Client: The target is a TOBE-like domain-containing protein from Aliarcobacter butzleri: MIRPHELEIISVNDKEAILQAKVKYIQLAGSFVKIDLSHLNDETKTLMVEISHSEFKEKNIQKGNIVGIRPRTLRTFEDGAGI

The starting nanobody, numbered sequentially, is: QVQLQESGGGLVQAGGSLRLTCALSERNSDIEGMGWFRQPPGKEREFVASLFLDTGTTHYTDSVKGRFTISRDNAENTLYLQMNSLKTEDTAVYYCAAVGFSPPSSSSADVYWGQGTQVTVSS

Computed backbone of the complex, before any changes:
Amino acid sequence: MIRPHELEIISVNDKEAILQAKVKYIQLAGSFVKIDLSHLNDETKTLMVEISHSEFKEKNIQKGNIVGIRPRTLRTFEDGAGI
Amino acid sequence: QVQLQESGGGLVQAGGSLRLTCALSERNSDIEGMGWFRQPPGKEREFVASLFLDTGTTHYTDSVKGRFTISRDNAENTLYLQMNSLKTEDTAVYYCAAVGFSPPSSSSADVYWGQGTQVTVSS
Repeated sequence: MIRPHELEIISVNDKEAILQAKVKYIQLAGSFVKIDLSHLNDETKTLMVEISHSEFKEKNIQKGNIVGIRPRTLRTFEDGAGI
Repeated sequence: QVQLQESGGGLVQAGGSLRLTCALSERNSDIEGMGWFRQPPGKEREFVASLFLDTGTTHYTDSVKGRFTISRDNAENTLYLQMNSLKTEDTAVYYCAAVGFSPPSSSSADVYWGQGTQVTVSS
């Protein structure tokens, strides 16, 4: 099932960012990379984004980076995936 | 849980205006970013505009800058998209989205999406 409910990490200065966040912790967890982020001005406010291992390798995300966050915009096109 | 519902779409002649509304089902102080996306016929969903709720900062994709205005009514828990000088290329299903920090649950952070409202601009 592919649904537009996931988030992606982009450049902090990208106009498509809907939030900005600081990379707090990176966990290589089996099927995905879990990236914990915090609000720039309040580290108690956190957000977690899951990305693929290939995406993680390509984006070179590191602890302490400030990044942009936006919704993924994959279109759902497989009816059988929802059954 | 928060649900989003868009309204205000319809058929409009090129050069016309529409105002889209996104109603949130409840107040949710964890939401700190909202935006509008659109899906033109046969294309992927694309970014249109965003609003950072804490600062009021807005961003727009280049093709709508100067024509579209994103805004919000804090008292009514409602996000708007004012669309002026509409062009046939603006034809799309328009979606509202919201993202927040620190949900108390351990679930992965997700965007909340509305179901979409159709905007059709005829020449």

Consultant: All structures and outcomes here are computed predictions, not measurements, and real binding may differ.

Client: What does F52M+H59W do? In the binder's CDR2, Phe52 lies against target Ala17, Ile18, Leu19 and Gln20, and His59 against target Lys15.

Consultant: Predicted affinity decreases. Trp59 adds target Ala17, but Met52 keeps only Leu19 and Gln20. A flexible chain may cover this strand less well than a ring, though either substitution could be responsible.

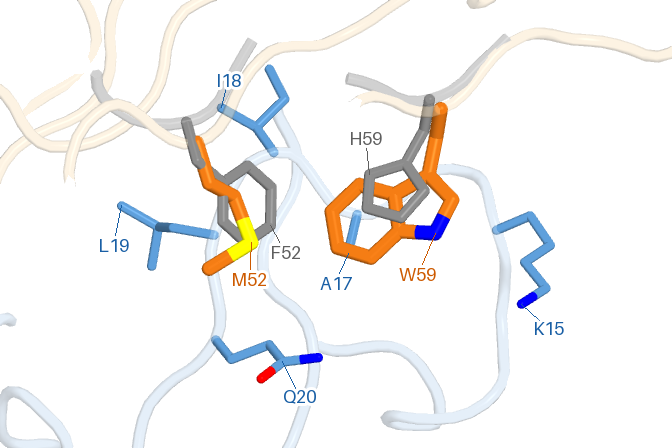
F52M+H59W beside target Lys15 and Ala17 to Gln20, with old side chains gray, new ones orange and target residues blue. Throughout, dashed lines are the polar contacts of just the one model drawn; the text goes by what most predictions agree on, which may be fewer bonds.

Client: And S108Y? Ser108, in CDR3, has no stable contact with the target.

Consultant: Predicted binding is essentially unchanged. Tyrosine finds no partner either, so the parent stays.

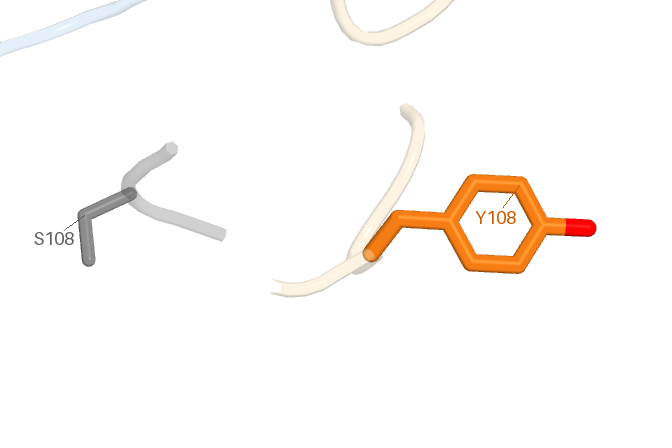
S108Y, with the old binder overlaid on the new pose and no target residue close enough to draw.

Client: What about G33Y+S108A? Gly33, in CDR1, grazes target Ile18 and Leu19, while Ser108 has no partner.

Consultant: This scores far below the parent, with no reliable binding pose. Since position 108 tolerated tyrosine, I suspect Tyr33 lacks room.

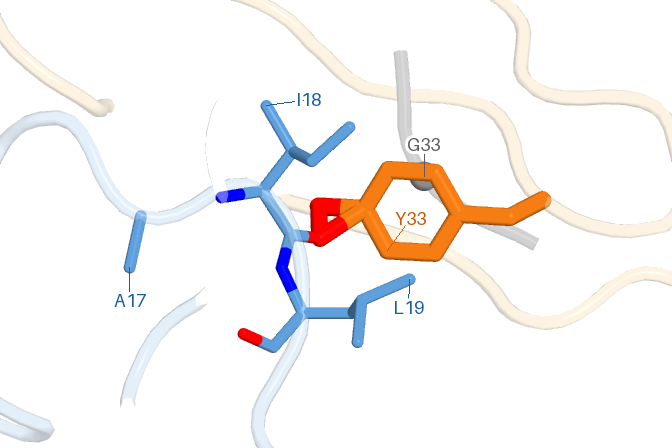
G33Y near target Ala17, Ile18 and Leu19.

Client: Next is V99I+S102Y, in CDR3. Val99 nestles among target Leu7, Ile18, Leu19 and Pro71, and Ser102 hydrogen-bonds to target Thr46, backbone to backbone.

Consultant: It is about as good a predicted binder as the parent, which stays. Ile99 adds target Arg70 and Tyr102 keeps the backbone bond, but binder Phe37 and Arg45 lose target Thr73, perhaps cancelling any gain.

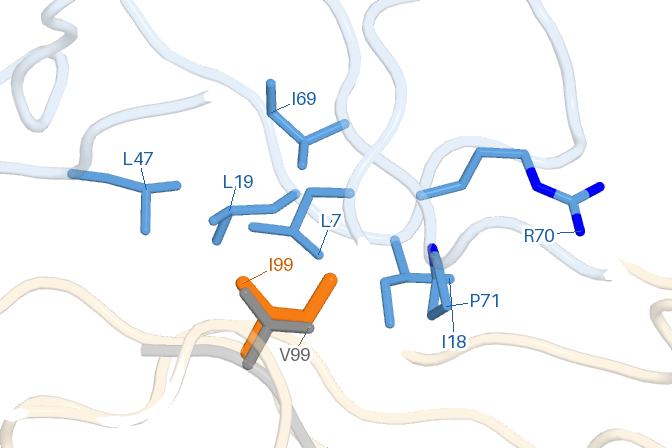
V99I among target Leu7, Ile18, Leu19, Arg70 and Pro71.

Client: How does V111L fare? Val111, in CDR3, rests on target Leu7 and Pro71.

Consultant: Predicted binding is improved, making this the new parent. Leucine keeps those contacts and reaches target Glu6, so its extra length probably fills out the edge of this hydrophobic patch.

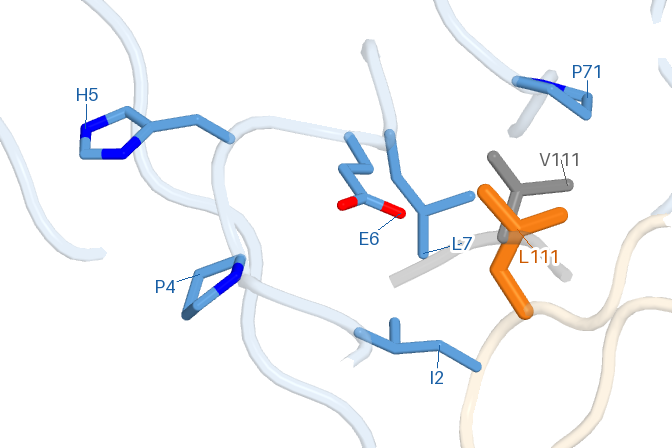
V111L beside target Glu6, Leu7 and Pro71.

Client: And F52I+F101W? Phe52 covers target Ala17 to Gln20. Phe101, in CDR3, sits among target Leu19, Ala21, Ser38, His39, Lys45, Thr46 and Leu47.

Consultant: The pair is predicted to diminish binding. Trp101 keeps the same neighbours, but Ile52 holds only target Ile18 and Gln20, and binder Val99 loses Leu19 and Pro71. Looser hydrophobic packing may outweigh a new hydrogen bond from binder Asp54 to target His39.

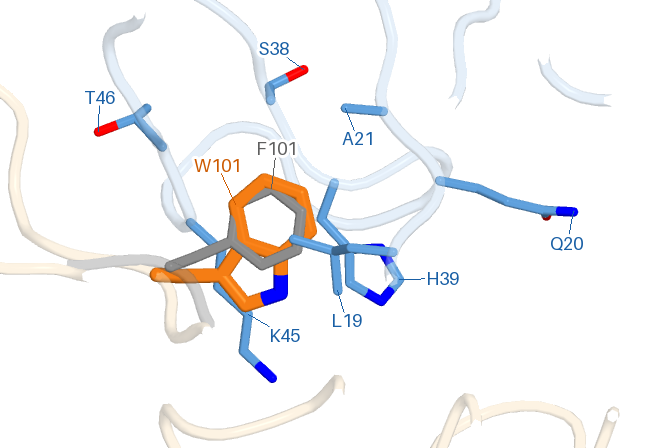
F101W among target Leu19, Ala21, Ser38, His39, Lys45 and Thr46.

Client: What happens with F52S+Y112T? Phe52 has that same strand, and Tyr112, in CDR3, has no lasting target contact.

Consultant: The result is a poorer predicted binder. Neither new residue engages the target, and binder Ser50 loses its hydrogen bond to the target's Ala17 backbone and its contact with Ile18. The missing Phe52 ring is the likelier cause.

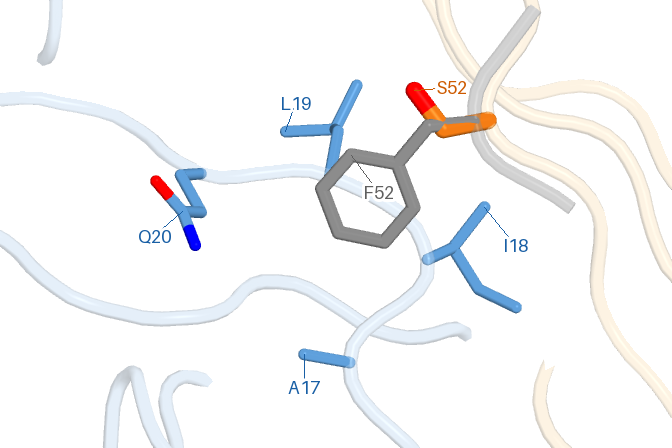
F52S opposite target Ala17 to Gln20.

Client: The next step is D30N+D110N. Asp30, in CDR1, has no steady partner, and Asp110, in CDR3, leans on target Leu47.

Consultant: Predicted affinity increases, and both substitutions carry forward. Asn30 brushes target Lys45, and Asn110 stays on Leu47. A neutral amide may be easier to bury against leucine than a charge, but the contacts barely change and neither substitution is isolated.

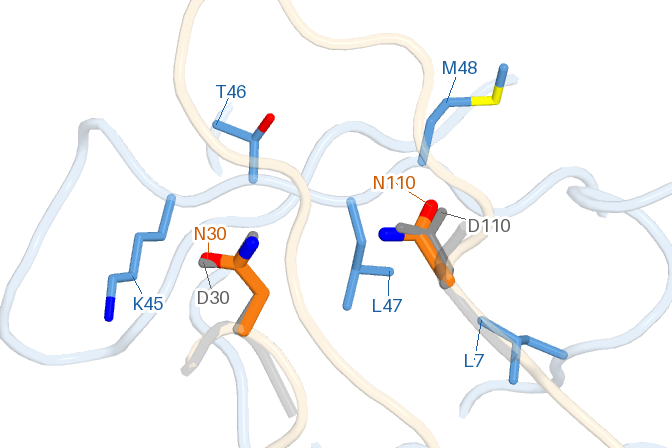
D30N+D110N near target Leu7, Lys45, Thr46, Leu47 and Met48.

Client: And G33S+S50R? Gly33 skims target Ile18 and Leu19, and Ser50, in CDR2, touches Ile18.

Consultant: Predicted binding is sharply reduced, even though Ser33 and Arg50 hydrogen-bond to the target backbone at Ile18 and Ala17, respectively. Binder Glu32 loses its bond to target His39, and Phe37 loses Ile18 and Thr73. Larger side chains here may wedge the surfaces apart.

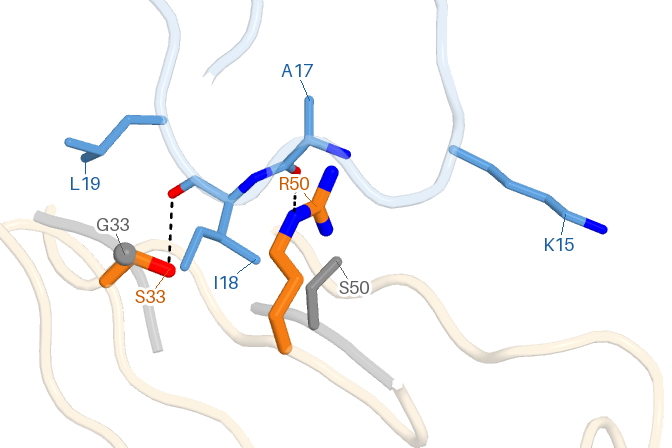
G33S+S50R beside target Lys15, Ala17, Ile18 and Leu19.

Client: What of G33Y+P104L? Gly33 lies by target Ile18 and Leu19, and Pro104, in CDR3, rests against target Thr44.

Consultant: Predicted affinity decreases steeply, and no convincing pose emerges. Crowding by Tyr33 is again plausible, although losing proline could also loosen the loop.

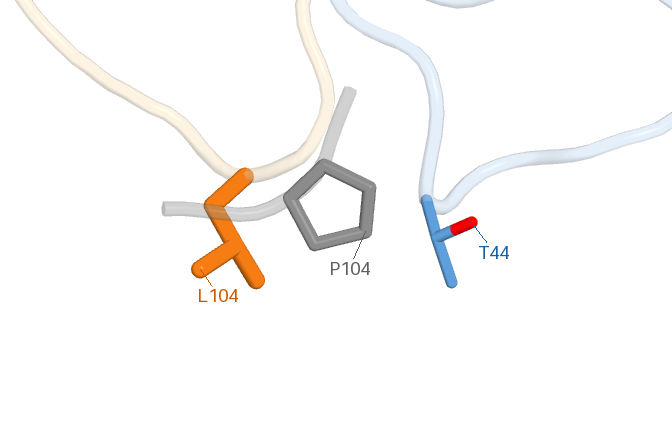
P104L next to target Thr44.

Client: How about L111T? Leu111 contacts target Glu6, Leu7 and Pro71.

Consultant: It scores below the parent. Threonine keeps Leu7 and Pro71 but misses Glu6, as valine did, suggesting that this position rewards a longer, nonpolar side chain.

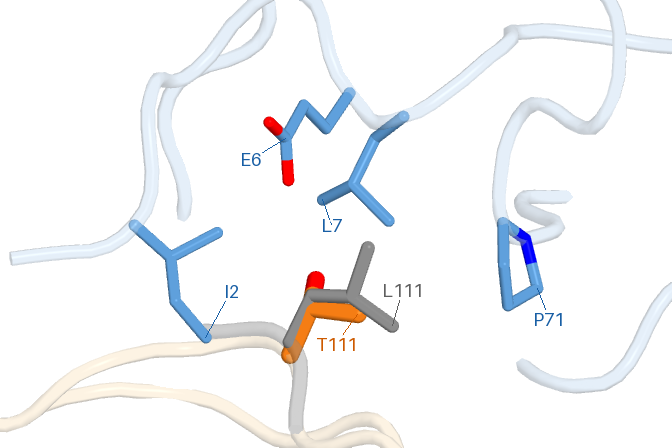
L111T near target Ile2, Glu6, Leu7 and Pro71.

Client: And V99D? Val99 is surrounded by target Leu7, Ile18, Leu19 and Pro71.

Consultant: That gives a much poorer predicted binder, without a dependable pose. Aspartate would probably bury an unpaired charge in an oily patch that accepts valine or isoleucine.

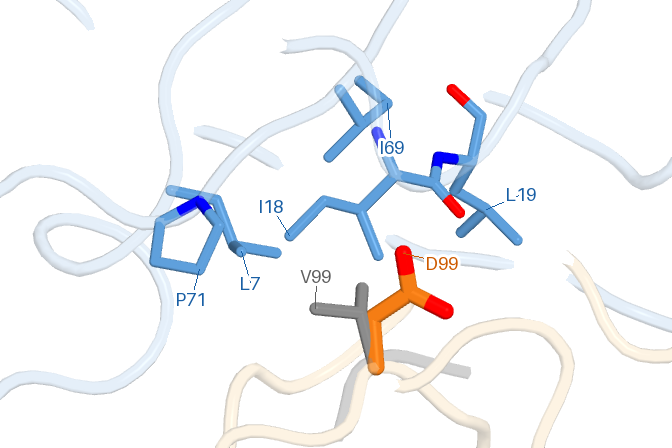
V99D overlaid on the parent's pose, among target Leu7, Ile18, Leu19, Ile69 and Pro71.

Client: What does S50W+F101R do? Ser50 touches target Ile18, and Phe101 occupies the pocket between target Leu19, His39 and Leu47.

Consultant: It is predicted to diminish binding greatly, and the model cannot place the binder with confidence. Tryptophan may be too bulky at 50, and arginine would bring charge into a partly hydrophobic pocket beside target Lys45. Either might suffice.

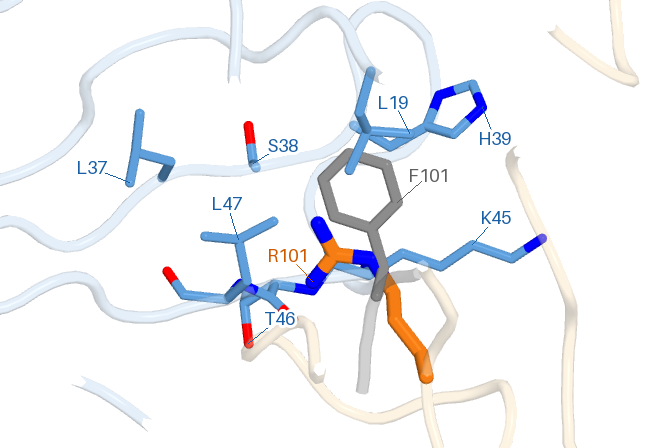
F101R overlaid on the parent's pose, near target Leu19, His39, Lys45 and Leu47.

Client: Then E32K+P103S? Glu32, in CDR1, hydrogen-bonds to target His39 and forms a salt bridge with target Lys45. Pro103, in CDR3, just reaches target Thr44.

Consultant: This step is predicted to boost binding and becomes the parent. Lys32 lies along His39 and Lys45, while Ser103 still only grazes Thr44. Binder Asn30 now hydrogen-bonds to Lys45 and Asp54 to His39, and Phe52 gains target Leu19. These contacts may more than repay the lost salt bridge, though the credit cannot be split between the substitutions.

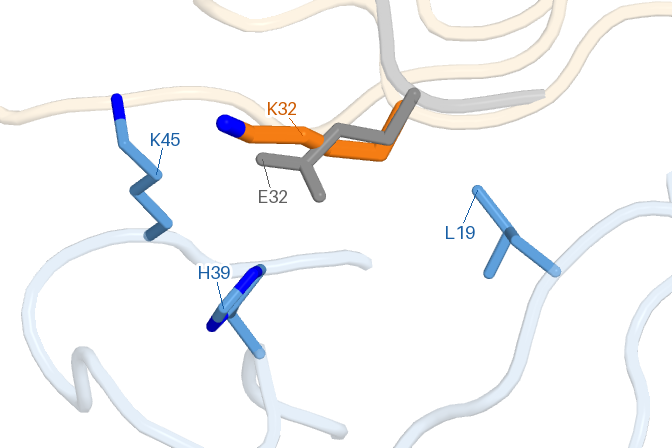
E32K beside target Leu19, His39 and Lys45.

Client: What about H59Y+F101H? His59 touches target Lys15, and Phe101 fills its pocket between target Leu19 and Leu47.

Consultant: Predicted binding is reduced. The pose shifts, with Tyr59 adding target Ala17 and a hydrogen bond to Gln20, and CDR3 pairing with the target's Met48 backbone. His101 keeps only Leu47 and a hydrogen bond to the Thr46 backbone, so the new bonds probably fail to make up for the vacated pocket.

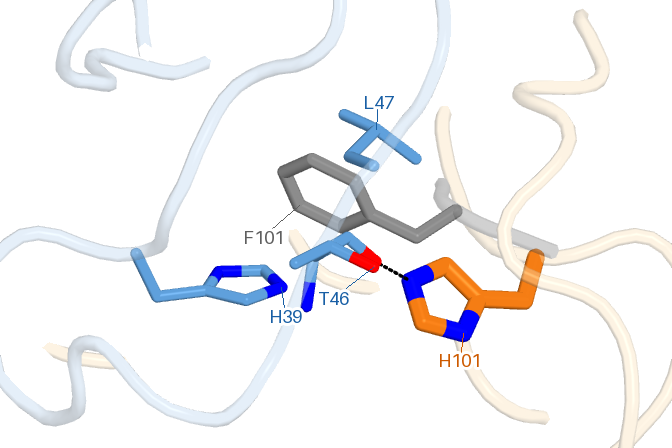
F101H near target His39, Thr46 and Leu47, with the old binder overlaid on the new pose.

Client: And G33Y+F101L? Gly33 sits lightly against target Ile18 and Leu19, with Phe101 in the adjoining pocket.

Consultant: Predicted affinity decreases drastically, with no trustworthy pose. Every Tyr33 variant behaves this way, so this says little about leucine at 101.

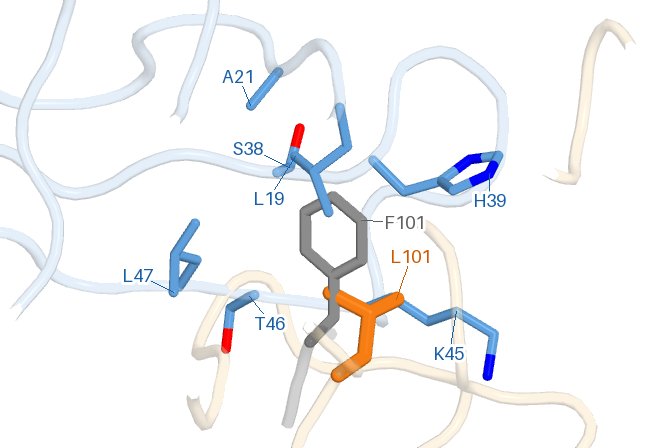
F101L overlaid on the parent's pose, among target Leu19, Ala21, His39, Lys45 and Leu47.

Client: Which design comes out best?

Consultant: The one with D30N+E32K+P103S+D110N+V111L, which scores far above the start and has a confidently predicted interface: QVQLQESGGGLVQAGGSLRLTCALSERNSNIKGMGWFRQPPGKEREFVASLFLDTGTTHYTDSVKGRFTISRDNAENTLYLQMNSLKTEDTAVYYCAAVGFSSPSSSSANLYWGQGTQVTVSS

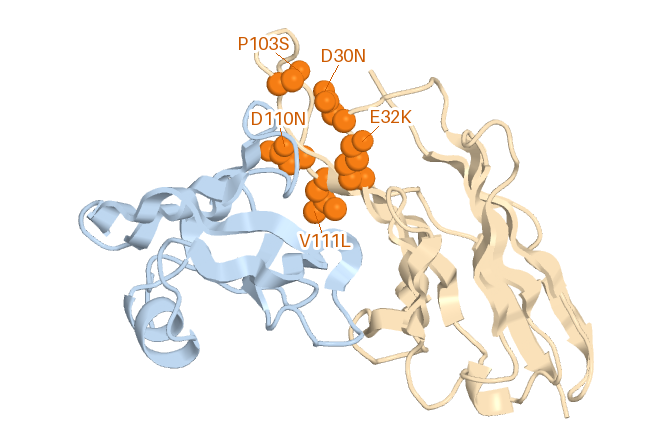
The final complex, with the target pale blue, the binder pale orange and side chains that differ from the start as orange spheres.

Client: So what does this target want from a binder?

Consultant: The predictions favor hydrophobic cover over target Leu7, Ile18, Leu19 and Pro71, with valine or isoleucine at binder position 99 and leucine at 111, supported by framework Phe37, Phe47 and Trp113. They favor phenylalanine at 52, along the target's Ala17 to Gln20 strand, and at 101, in the pocket between Leu19 and Leu47, although replacements at both always came with another substitution.

Around that core, the favored design has binder Asn30, Lys32 and Asp54 meeting target Lys45 and His39, neutral Asn110 against target Leu47, and a salt bridge from binder Asp62 to target Lys15. Binder Ser102 and framework Arg45 make backbone hydrogen bonds with target Thr46 and Thr73, respectively.

The predictions argue against bulk at binder Gly33 and Ser50, charge at 99 and probably 101, a short polar residue at 111, and trading close packing for extra hydrogen bonds.